# Reading a nanobody interface on a *Schistosoma japonicum* SCP domain

The surface this binder covers has two characters side by side. One part is greasy, lined with aromatic, aliphatic and cysteine side chains. The other carries positive charge from a lysine and an arginine, with an aspartate next to the arginine. The target is an SCP domain-containing protein from *Schistosoma japonicum*, and the binder is a nanobody, which reaches it with its three variable loops, CDR1, CDR2 and CDR3.

The structures and the outcomes here are all computed, not measured, so experiments could well disagree.

Target sequence: MSKLQWSYQLAKLAENWTIHCIPKTSGLKFRNSSKWTYVGQNVAVVSKIRDAPAVWFNQHRNYNYTKNVCAAQKICADYKQLAYASTTHIGCAYKFCEKLNGTGKILVVCNYGPGYVI

Starting nanobody: QVQLQESGGGLVQAGGSLRLSCAVSGSFFSIVEADWYRQAPGKQRELVASLIIFFPPKYADSVKGRFTITRDNAKNTVYLQMNSLKPEDTAVYYCHAYRAGFGGDDEAADYWGQGTQVTVSS

Folding the sequences together gives this model.
């Protein structure tokens, strides 16, 4: 529903994280911004950039809307960031990471302002 | 099943403008990439503009600053606004869309329109 505005600042922060080729969410010190109290982040490793939204969205299967909880030992954080209505801006980057193992070698990182806070 | 239908092509004088439309029937929500390609006589089909969700549009160098790709979720339509048209822009323009596989029953797939002719006279 909500249309996110592109933020060059958030995209640059995402790019700066991609250079490490680490397939997990950065620490908060790597996503500081003067514009937002908290910058959210989604990270995916994919074969094609266009597949990253599905990787994050499909976590919805782990989430119980009635009880507002994530299934035990499952991950819902990427989905919750996508669903966070207060987010107004997004900035993303990607990098081909030749040394990554697994199903894909493209690291996609998106930063969100304001991000979802648990 | 997704189907794409282009419209808005035609004959226009150099320097003029056209707006191409790509109407998407079926599931528009799951379209995560939309593109415009063109094929001029005697040339290979080339990417003109690309819009991947969450990323800014990308354009071929030959059209940067003149063409704009947009998507209207309310109308299930992808647009290509073409300004400052040149005779070199004469081609058949094709809409392309990629549908993501959002869960079990849906399979990811590429879809193409049949094309619309754009002719730019000098």
């Amino acid at each position: 529903m909500s249309k996110l505005q592109w933020s060059y600042q958030l995209a640059k922060l995402a790019e700066n994280w991609t250079i490490h080729c680490i397939p997990k969410t950065s620490g908060l010190k790597f996503r500081n911004s003067s514009k937002w109290t908290y910058v959210g982040q989604n990270v995916a490793v994919v074969s094609k950039i266009r597949d990253a939204p599905a990787v994050w969205f499909n976590q919805h299967r782990n989430y119980n809307y009635t009880k507002n909880v994530c299934a035990a030992q499952k991950i819902c954080a990427d989905y919750k960031q996508l669903a966070y209505a207060s987010t107004t801006h997004i900035g993303c980057a990607y990098k081909f990471c030749e040394k990554l193992n697994g199903t894909g070698k493209i690291l996609v990182v998106c930063n969100y302002g304001p991000g979802y806070v648990i | 099943q997704v189907q794409l239908q282009e419209s808005g092509g035609g004959l226009v004088q150099a320097g003029g403008s056209l707006r191409l439309s790509c109407a998407v029937s079926g599931s528009f929500f799951s379209i995560v990439e939309a593109d415009w390609y063109r094929q001029a006589p005697g040339k290979q089909r080339e990417l003109v503009a690309s819009l991947i969700i969450f990323f800014p549009p990308k354009y071929a160098d030959s059209v940067k600053g003149r063409f704009t790709i947009t998507r209207d979720n309310a109308k299930n339509t992808v647009y290509l606004q073409m300004n400052s048209l040149k005779p070199e822009d004469t081609a058949v323009y094709y809409c392309h869309a990629y549908r993501a596989g959002f869960g079990g029953d849906d399979e990811a797939a590429d879809y193409w329109g049949q094309g619309t002719q754009v002719t730019v006279s000098s």

Numbers simply count along each chain as shown; they are not a standard antibody scheme.

In the starting model, the binder's Phe54 and Phe55 (CDR2) cover the greasy part, and its Glu33 (CDR1) and Asp110 (CDR3) form salt bridges with the target's Arg50. Each step below is compared with the reference, meaning the best design up to that point.

## CDR2 on the greasy patch

The first step is Lys58 to Arg. In the reference, Lys58 sits at the edge of CDR2 and only grazes the target's Tyr94. Where this change is made, the binder's predicted affinity is preserved, so the reference stays. Arg58 makes no lasting contact with the target in the model. The swap keeps the positive charge and gives up very little, which probably explains the flat result.

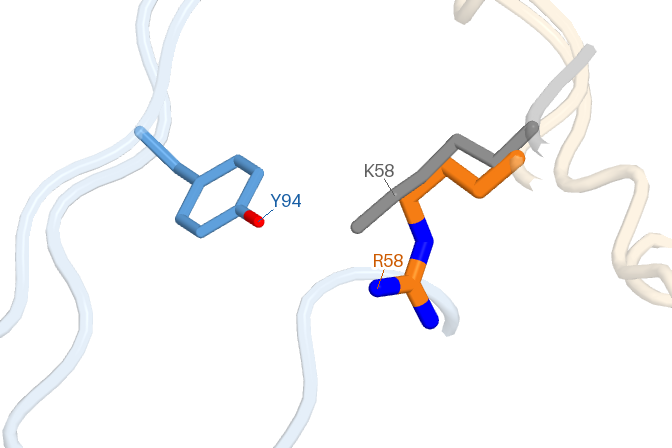
Lys58 to Arg beside target residue Tyr94, with the old side chain in gray, the new one in orange and the target's residue in blue. In every panel, a dashed line is a polar contact in that particular model; the discussion ignores those that don't recur across predictions.

The next step is Phe55 to Thr. Phe55 lies against the target's Ile49, Cys92, Ala93, Tyr94 and Val108. Tagged with this change, the binder is now predicted to bind the target far less readily, and the reference stays. The model no longer places the binder with any confidence, so there are no new contacts to read. Thr is smaller, more polar and not aromatic, so it likely cannot fill in for Phe on this greasy surface.

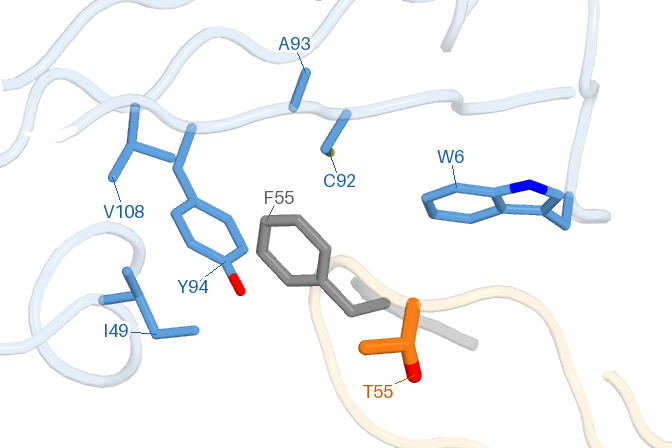
Phe55 to Thr, with target residues Trp6, Ile49, Cys92, Ala93, Tyr94 and Val108.

Two changes come together next: Glu33 to Asp and Phe54 to Ser. Glu33 forms a salt bridge with the target's Arg50, while Phe54 covers the target's Pro53, Trp56, Leu82, Ile90 and Cys110. The predicted verdict on the pair is strongly detrimental, and the reference stays. Neither new residue gets a reliable position. Ser gives up a large greasy surface and Asp shortens an acidic arm. Either could be the cause, and this step cannot separate them.

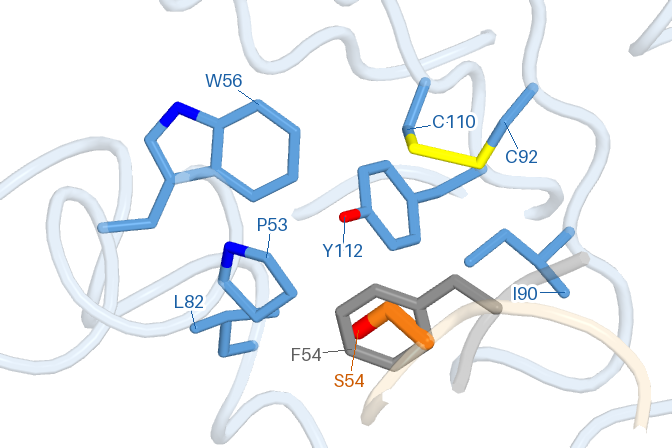
Phe54 to Ser, with target residues Pro53, Trp56, Leu82, Ile90, Cys92, Cys110 and Tyr112.

Another pair follows: Val32 to Ile and Phe54 to Gly. Val32, in CDR1, rests on the target's Arg50, and Phe54 has the same greasy contacts as before. With both changes, the predicted association with the target deteriorates severely, and the reference stays. The model cannot settle the binder on the surface. Gly removes the whole Phe side chain, a likely cost, but the part played by Ile32 is unknown.

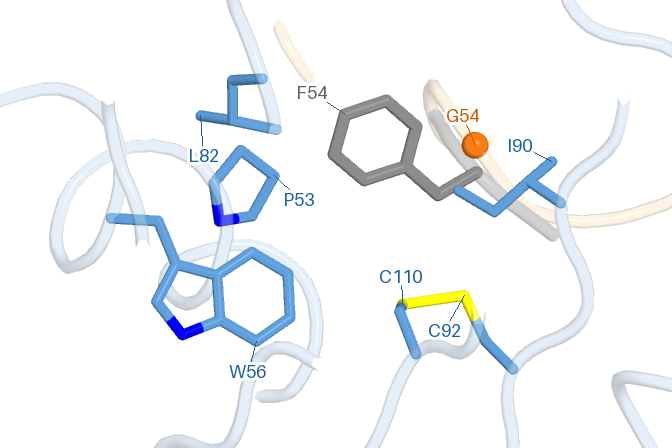
Phe54 to Gly, laid onto the earlier design's pose, with target residues Pro53, Trp56, Leu82, Ile90, Cys92 and Cys110.

## Tyr98 and the CDR2 contacts

Now CDR3, with Tyr98 to Glu. Tyr98 lies against the target's Arg50 and hydrogen-bonds to the target's Asp51. Where this change is made, the binder's predicted affinity slips a long way, and the reference stays. No dependable placement comes out of the model. An acid might be expected to suit Arg50, but it would also sit near Asp51, and repulsion between like charges is one possible reason for the loss.

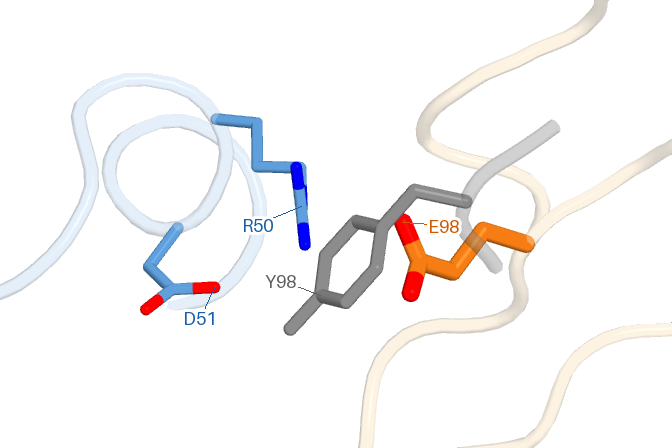
Tyr98 to Glu, with target residues Arg50 and Asp51.

Back in CDR2, the step is Phe55 to Leu, at the residue that covers Ile49, Cys92, Ala93, Tyr94 and Val108 of the target. Tagged with Leu55, the binder is predicted to bind far less readily, and the reference stays. The pose is again too uncertain to interpret. Leu is greasy but has no ring, so greasiness alone does not seem to be enough here.

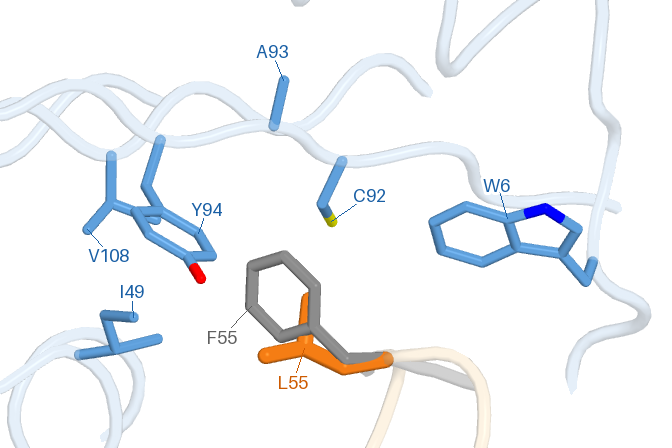
Phe55 to Leu, laid onto the earlier design's pose, with target residues Trp6, Ile49, Cys92, Ala93, Tyr94 and Val108.

The next step joins Pro56 to Leu with Tyr98 to Gln. Pro56 sits against the target's Trp6, and Tyr98 touches Arg50 and Asp51 as described. The predicted verdict is heavily detrimental, and the reference stays. The model gives no trustworthy contacts for either residue, so the loss cannot be assigned to one change or the other.

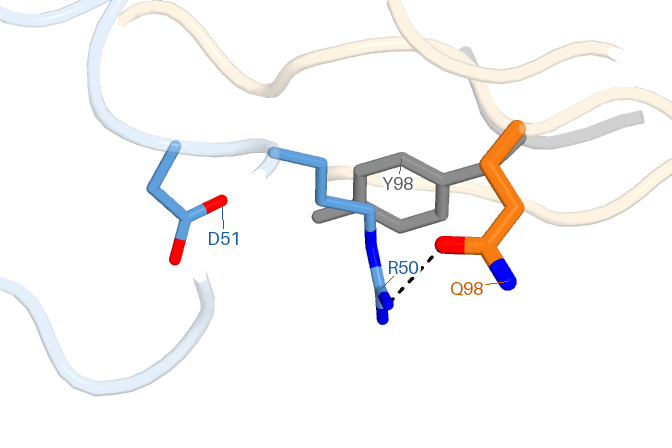
Tyr98 to Gln, with target residues Arg50 and Asp51.

Tyr98 to Gly comes next, which removes the side chain that meets Arg50 and Asp51. With Gly98, the binder's association with the target is predicted to improve, and this design becomes the reference. Gly98 only brushes Arg50, while the binder's Asp110 gains a salt bridge with the target's Lys48. The lost contacts do not explain a gain. The new charge pair may help, and a tiny residue may simply leave more room.

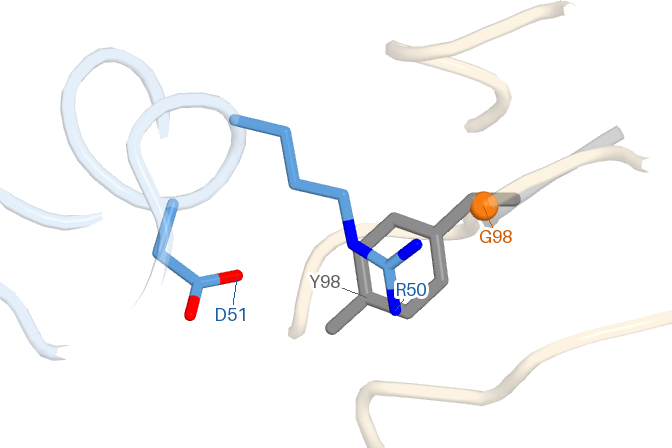
Tyr98 to Gly, with target residues Arg50 and Asp51.

## The outer parts of CDR1 and CDR3

This step pairs Phe29 to Ser in CDR1 with Glu107 to Pro in CDR3. Neither original residue has a lasting contact with the target. Where both changes are made, predicted affinity is preserved, and the reference stays. The new residues do not hold on to the target either, which fits the flat result.

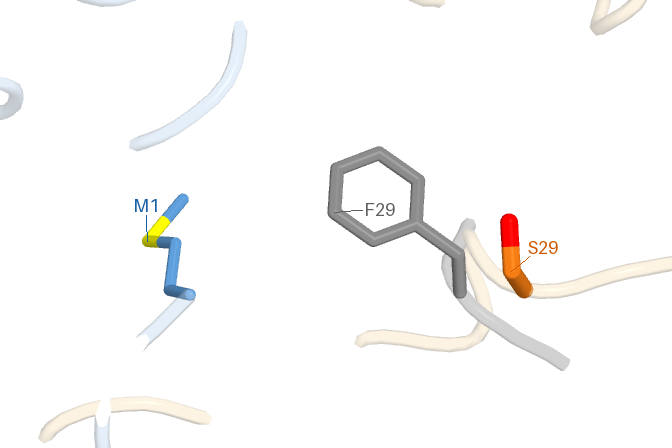
Phe29 to Ser, with target residue Met1.

Gly104 to Asn follows, in CDR3, where Gly104 lightly touches the target's Arg61. Tagged with Asn104, the binder is predicted to bind the target as before, and the reference stays. Asn104 also touches Arg61 only lightly. The backbone of neighboring Gly103 picks up a hydrogen bond to Arg61, but with no visible benefit in the prediction.

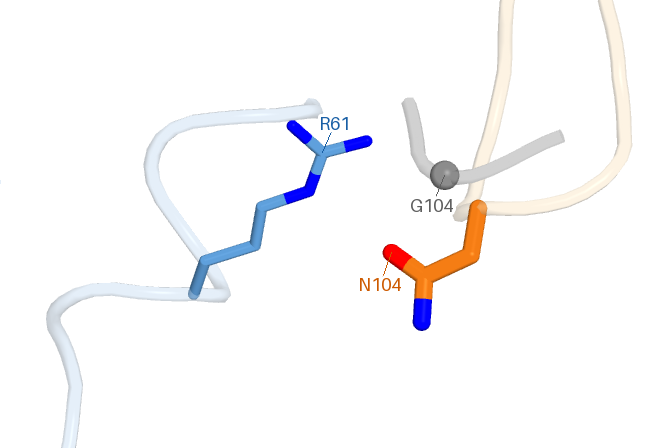
Gly104 to Asn, with target residue Arg61.

## Where the three loops meet the target

Val32 to Ile is now paired with Gly98 to Thr. Val32 rests on the target's Arg50, which Gly98 just brushes. The predicted verdict is strongly detrimental, and the reference stays. The model loses its grip on the binding pose. Both new side chains are bulkier than the old ones, so crowding is possible, but the two effects cannot be told apart.

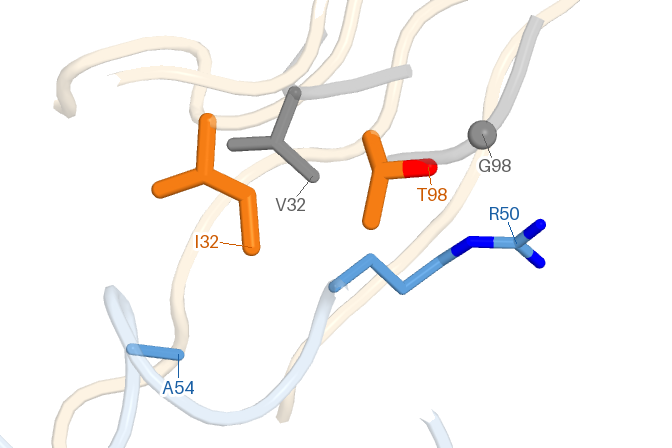
Val32 to Ile and Gly98 to Thr, with target residues Arg50 and Ala54.

Next come Phe29 to Trp and Phe55 to Leu. Phe29 has no lasting target contact, while Phe55 covers the Ile49, Cys92, Ala93, Tyr94 and Val108 patch. With the pair, the predicted association deteriorates sharply, and the reference stays. No reliable pose emerges. Leu55 alone had the same outcome in the starting design, so it is a sufficient suspect, though Trp29 is not cleared.

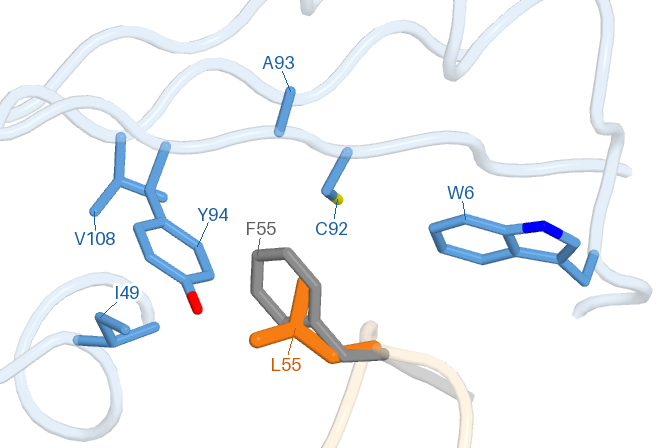
Phe55 to Leu, laid onto the earlier design's pose, with target residues Trp6, Ile49, Cys92, Ala93, Tyr94 and Val108.

Phe55 to Val is made alone, at the same patch contacts. Where it is made, predicted affinity slips far below the reference, which stays. The model cannot place the binder securely. Val is greasy, but smaller than Phe and without a ring, which again points to a need for the aromatic side chain.

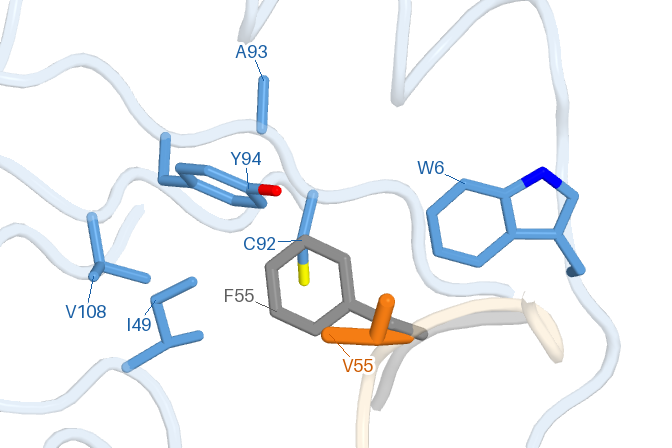
Phe55 to Val, laid onto the earlier design's pose, with target residues Trp6, Ile49, Cys92, Ala93, Tyr94 and Val108.

In CDR3, the step is Asp110 to Tyr. Asp110 forms salt bridges with the target's Lys48 and Arg50. Tagged with Tyr110, the binder is predicted to bind far less readily, and the reference stays. The pose becomes unreliable. Tyr has no negative charge to offer two positive residues, which is the likely reason.

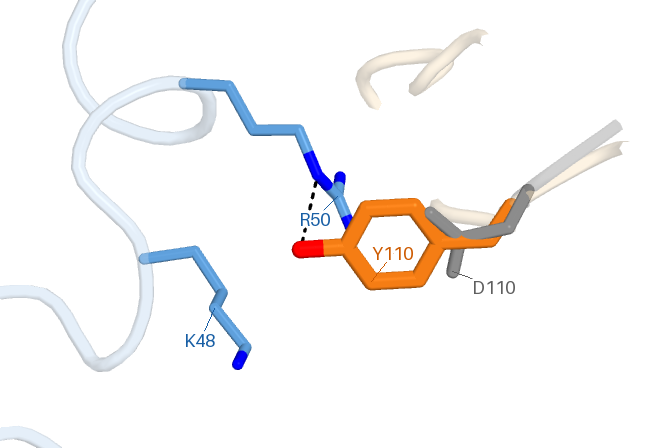
Asp110 to Tyr, with target residues Lys48 and Arg50.

Phe54 to Leu and Gly98 to Ser come together. Phe54 covers the target's Pro53, Trp56, Leu82 and Ile90, and Gly98 brushes Arg50. The predicted verdict is severely detrimental, and the reference stays. Neither residue ends up in a dependable position. Leu loses the ring and Ser adds bulk at position 98, and the blame cannot be divided between them.

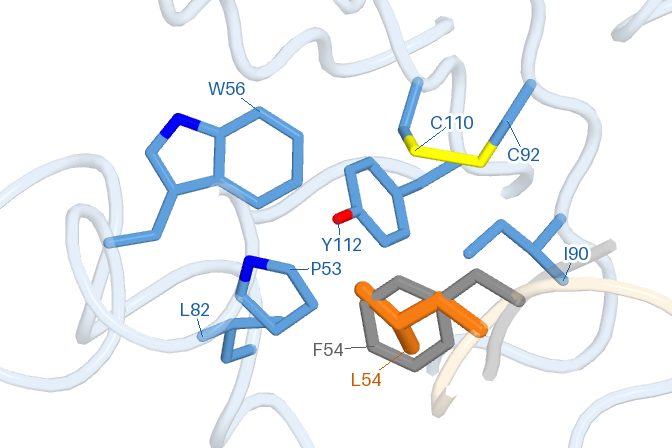
Phe54 to Leu, with target residues Pro53, Trp56, Leu82, Ile90, Cys92, Cys110 and Tyr112.

## CDR1 and the tip of CDR3

Val32 to Phe is made alone, where Val32 touches only Arg50 of the target. With Phe32, the predicted association improves, and this design becomes the reference. Phe32 reaches Pro53 and Ala54 as well as Arg50, probably because it is larger and still greasy. In CDR3, the backbones of Arg99 and Gly101 gain hydrogen bonds to Arg50 and Asp51 respectively, while Gly101 gives up one to Asn58.

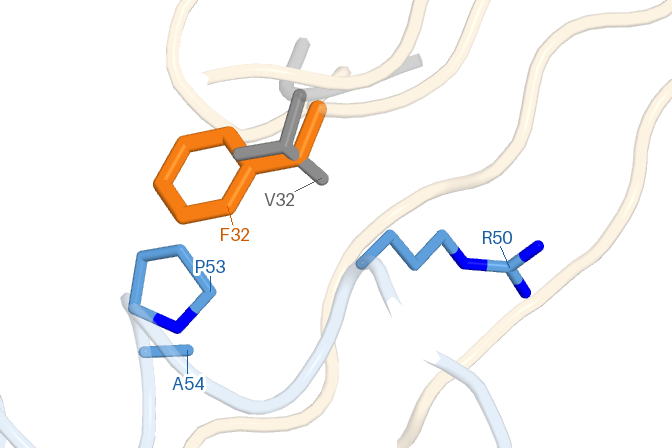
Val32 to Phe, with target residues Arg50, Pro53 and Ala54.

Gly103 to Ser and Gly104 to Ser are made together in CDR3, where neither Gly has a lasting target contact. Where both are made, predicted affinity climbs, and this design becomes the reference. Ser103 touches the target's Asn58 slightly, Ser104 stays free, and the binder's Ala108 now rests on Lys48. Such small contacts explain the gain only in part.

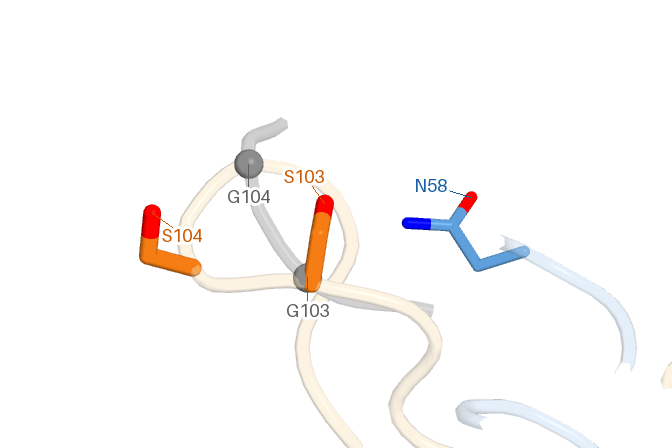
Gly103 to Ser and Gly104 to Ser, with target residue Asn58.

Ser103 to Gly takes back half of that pair, removing the light touch on Asn58 and leaving Ser104 in place. Tagged with Gly103, the binder is predicted to bind the target less readily, a plain loss, and the reference stays. The contact between Ala108 and Lys48 disappears too. Ser103 therefore seems to matter when Ser104 is present; what Ser104 adds by itself remains untested.

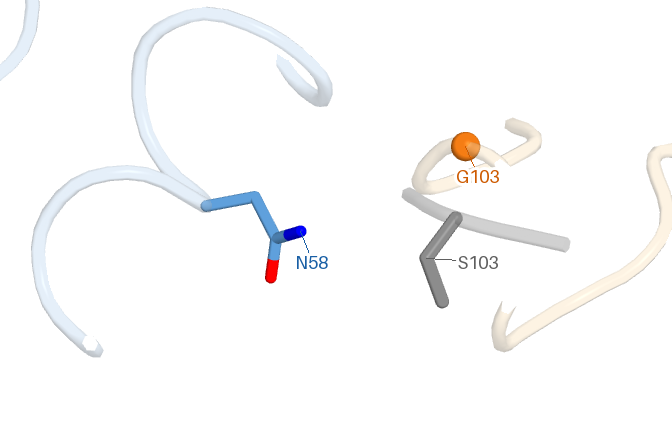
Ser103 to Gly, with target residue Asn58.

Glu33 to Asp is made alone, at the residue whose salt bridge holds the target's Arg50. The predicted verdict is strongly detrimental, and the reference stays. The model finds no secure pose. Asp has the same charge on a shorter side chain, so reach is the likely problem. This change could also account for the earlier loss alongside Ser54.

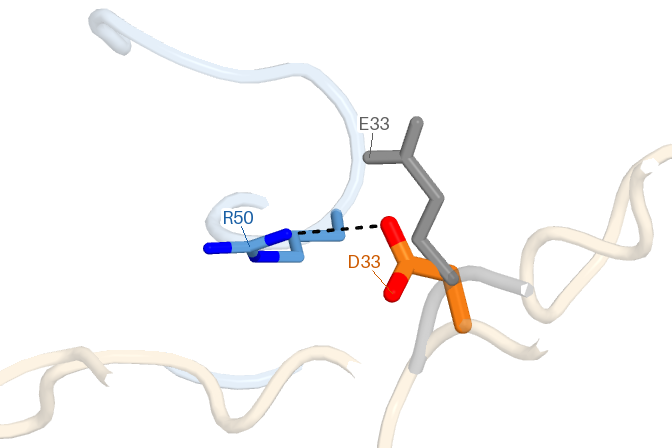
Glu33 to Asp, with target residue Arg50.

## What this target wants from a binder

The best design overall carries Phe32, Gly98, Ser103 and Ser104, and is predicted to bind far better than the start.

Final nanobody: QVQLQESGGGLVQAGGSLRLSCAVSGSFFSIFEADWYRQAPGKQRELVASLIIFFPPKYADSVKGRFTITRDNAKNTVYLQMNSLKPEDTAVYYCHAGRAGFSSDDEAADYWGQGTQVTVSS

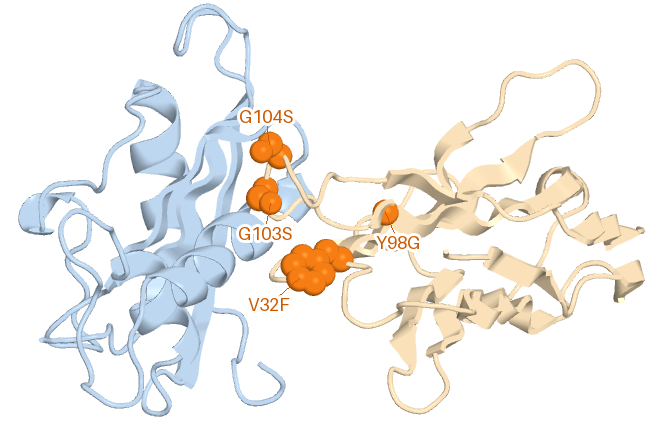
The whole final complex, with the target in pale blue, the binder in pale orange and the side chains that differ from the start as orange spheres.

The predictions favor an aromatic Phe at binder position 55, against the target's Ile49, Cys92, Ala93, Tyr94 and Val108. Thr, Leu and Val each fail there alone. Phe54 looks similarly valuable, but Ser, Gly and Leu were tried only alongside other changes, so its need is less certain.

Around the target's Arg50 and Lys48, they favor acids of the right length: Glu at 33, where Asp is too costly, and Asp at 110, where Tyr fails. At position 32, Phe is favored over Val; Ile appeared only in losing pairs, so its own effect is open.

Position 98 is best as Gly. Glu does badly there, and Gln, Thr and Ser are unproven because each came with another change. Ser103 is worth keeping beside Ser104. Positions 58, 29 and 107 look tolerant of the milder changes tried, which makes them poor places to seek large gains.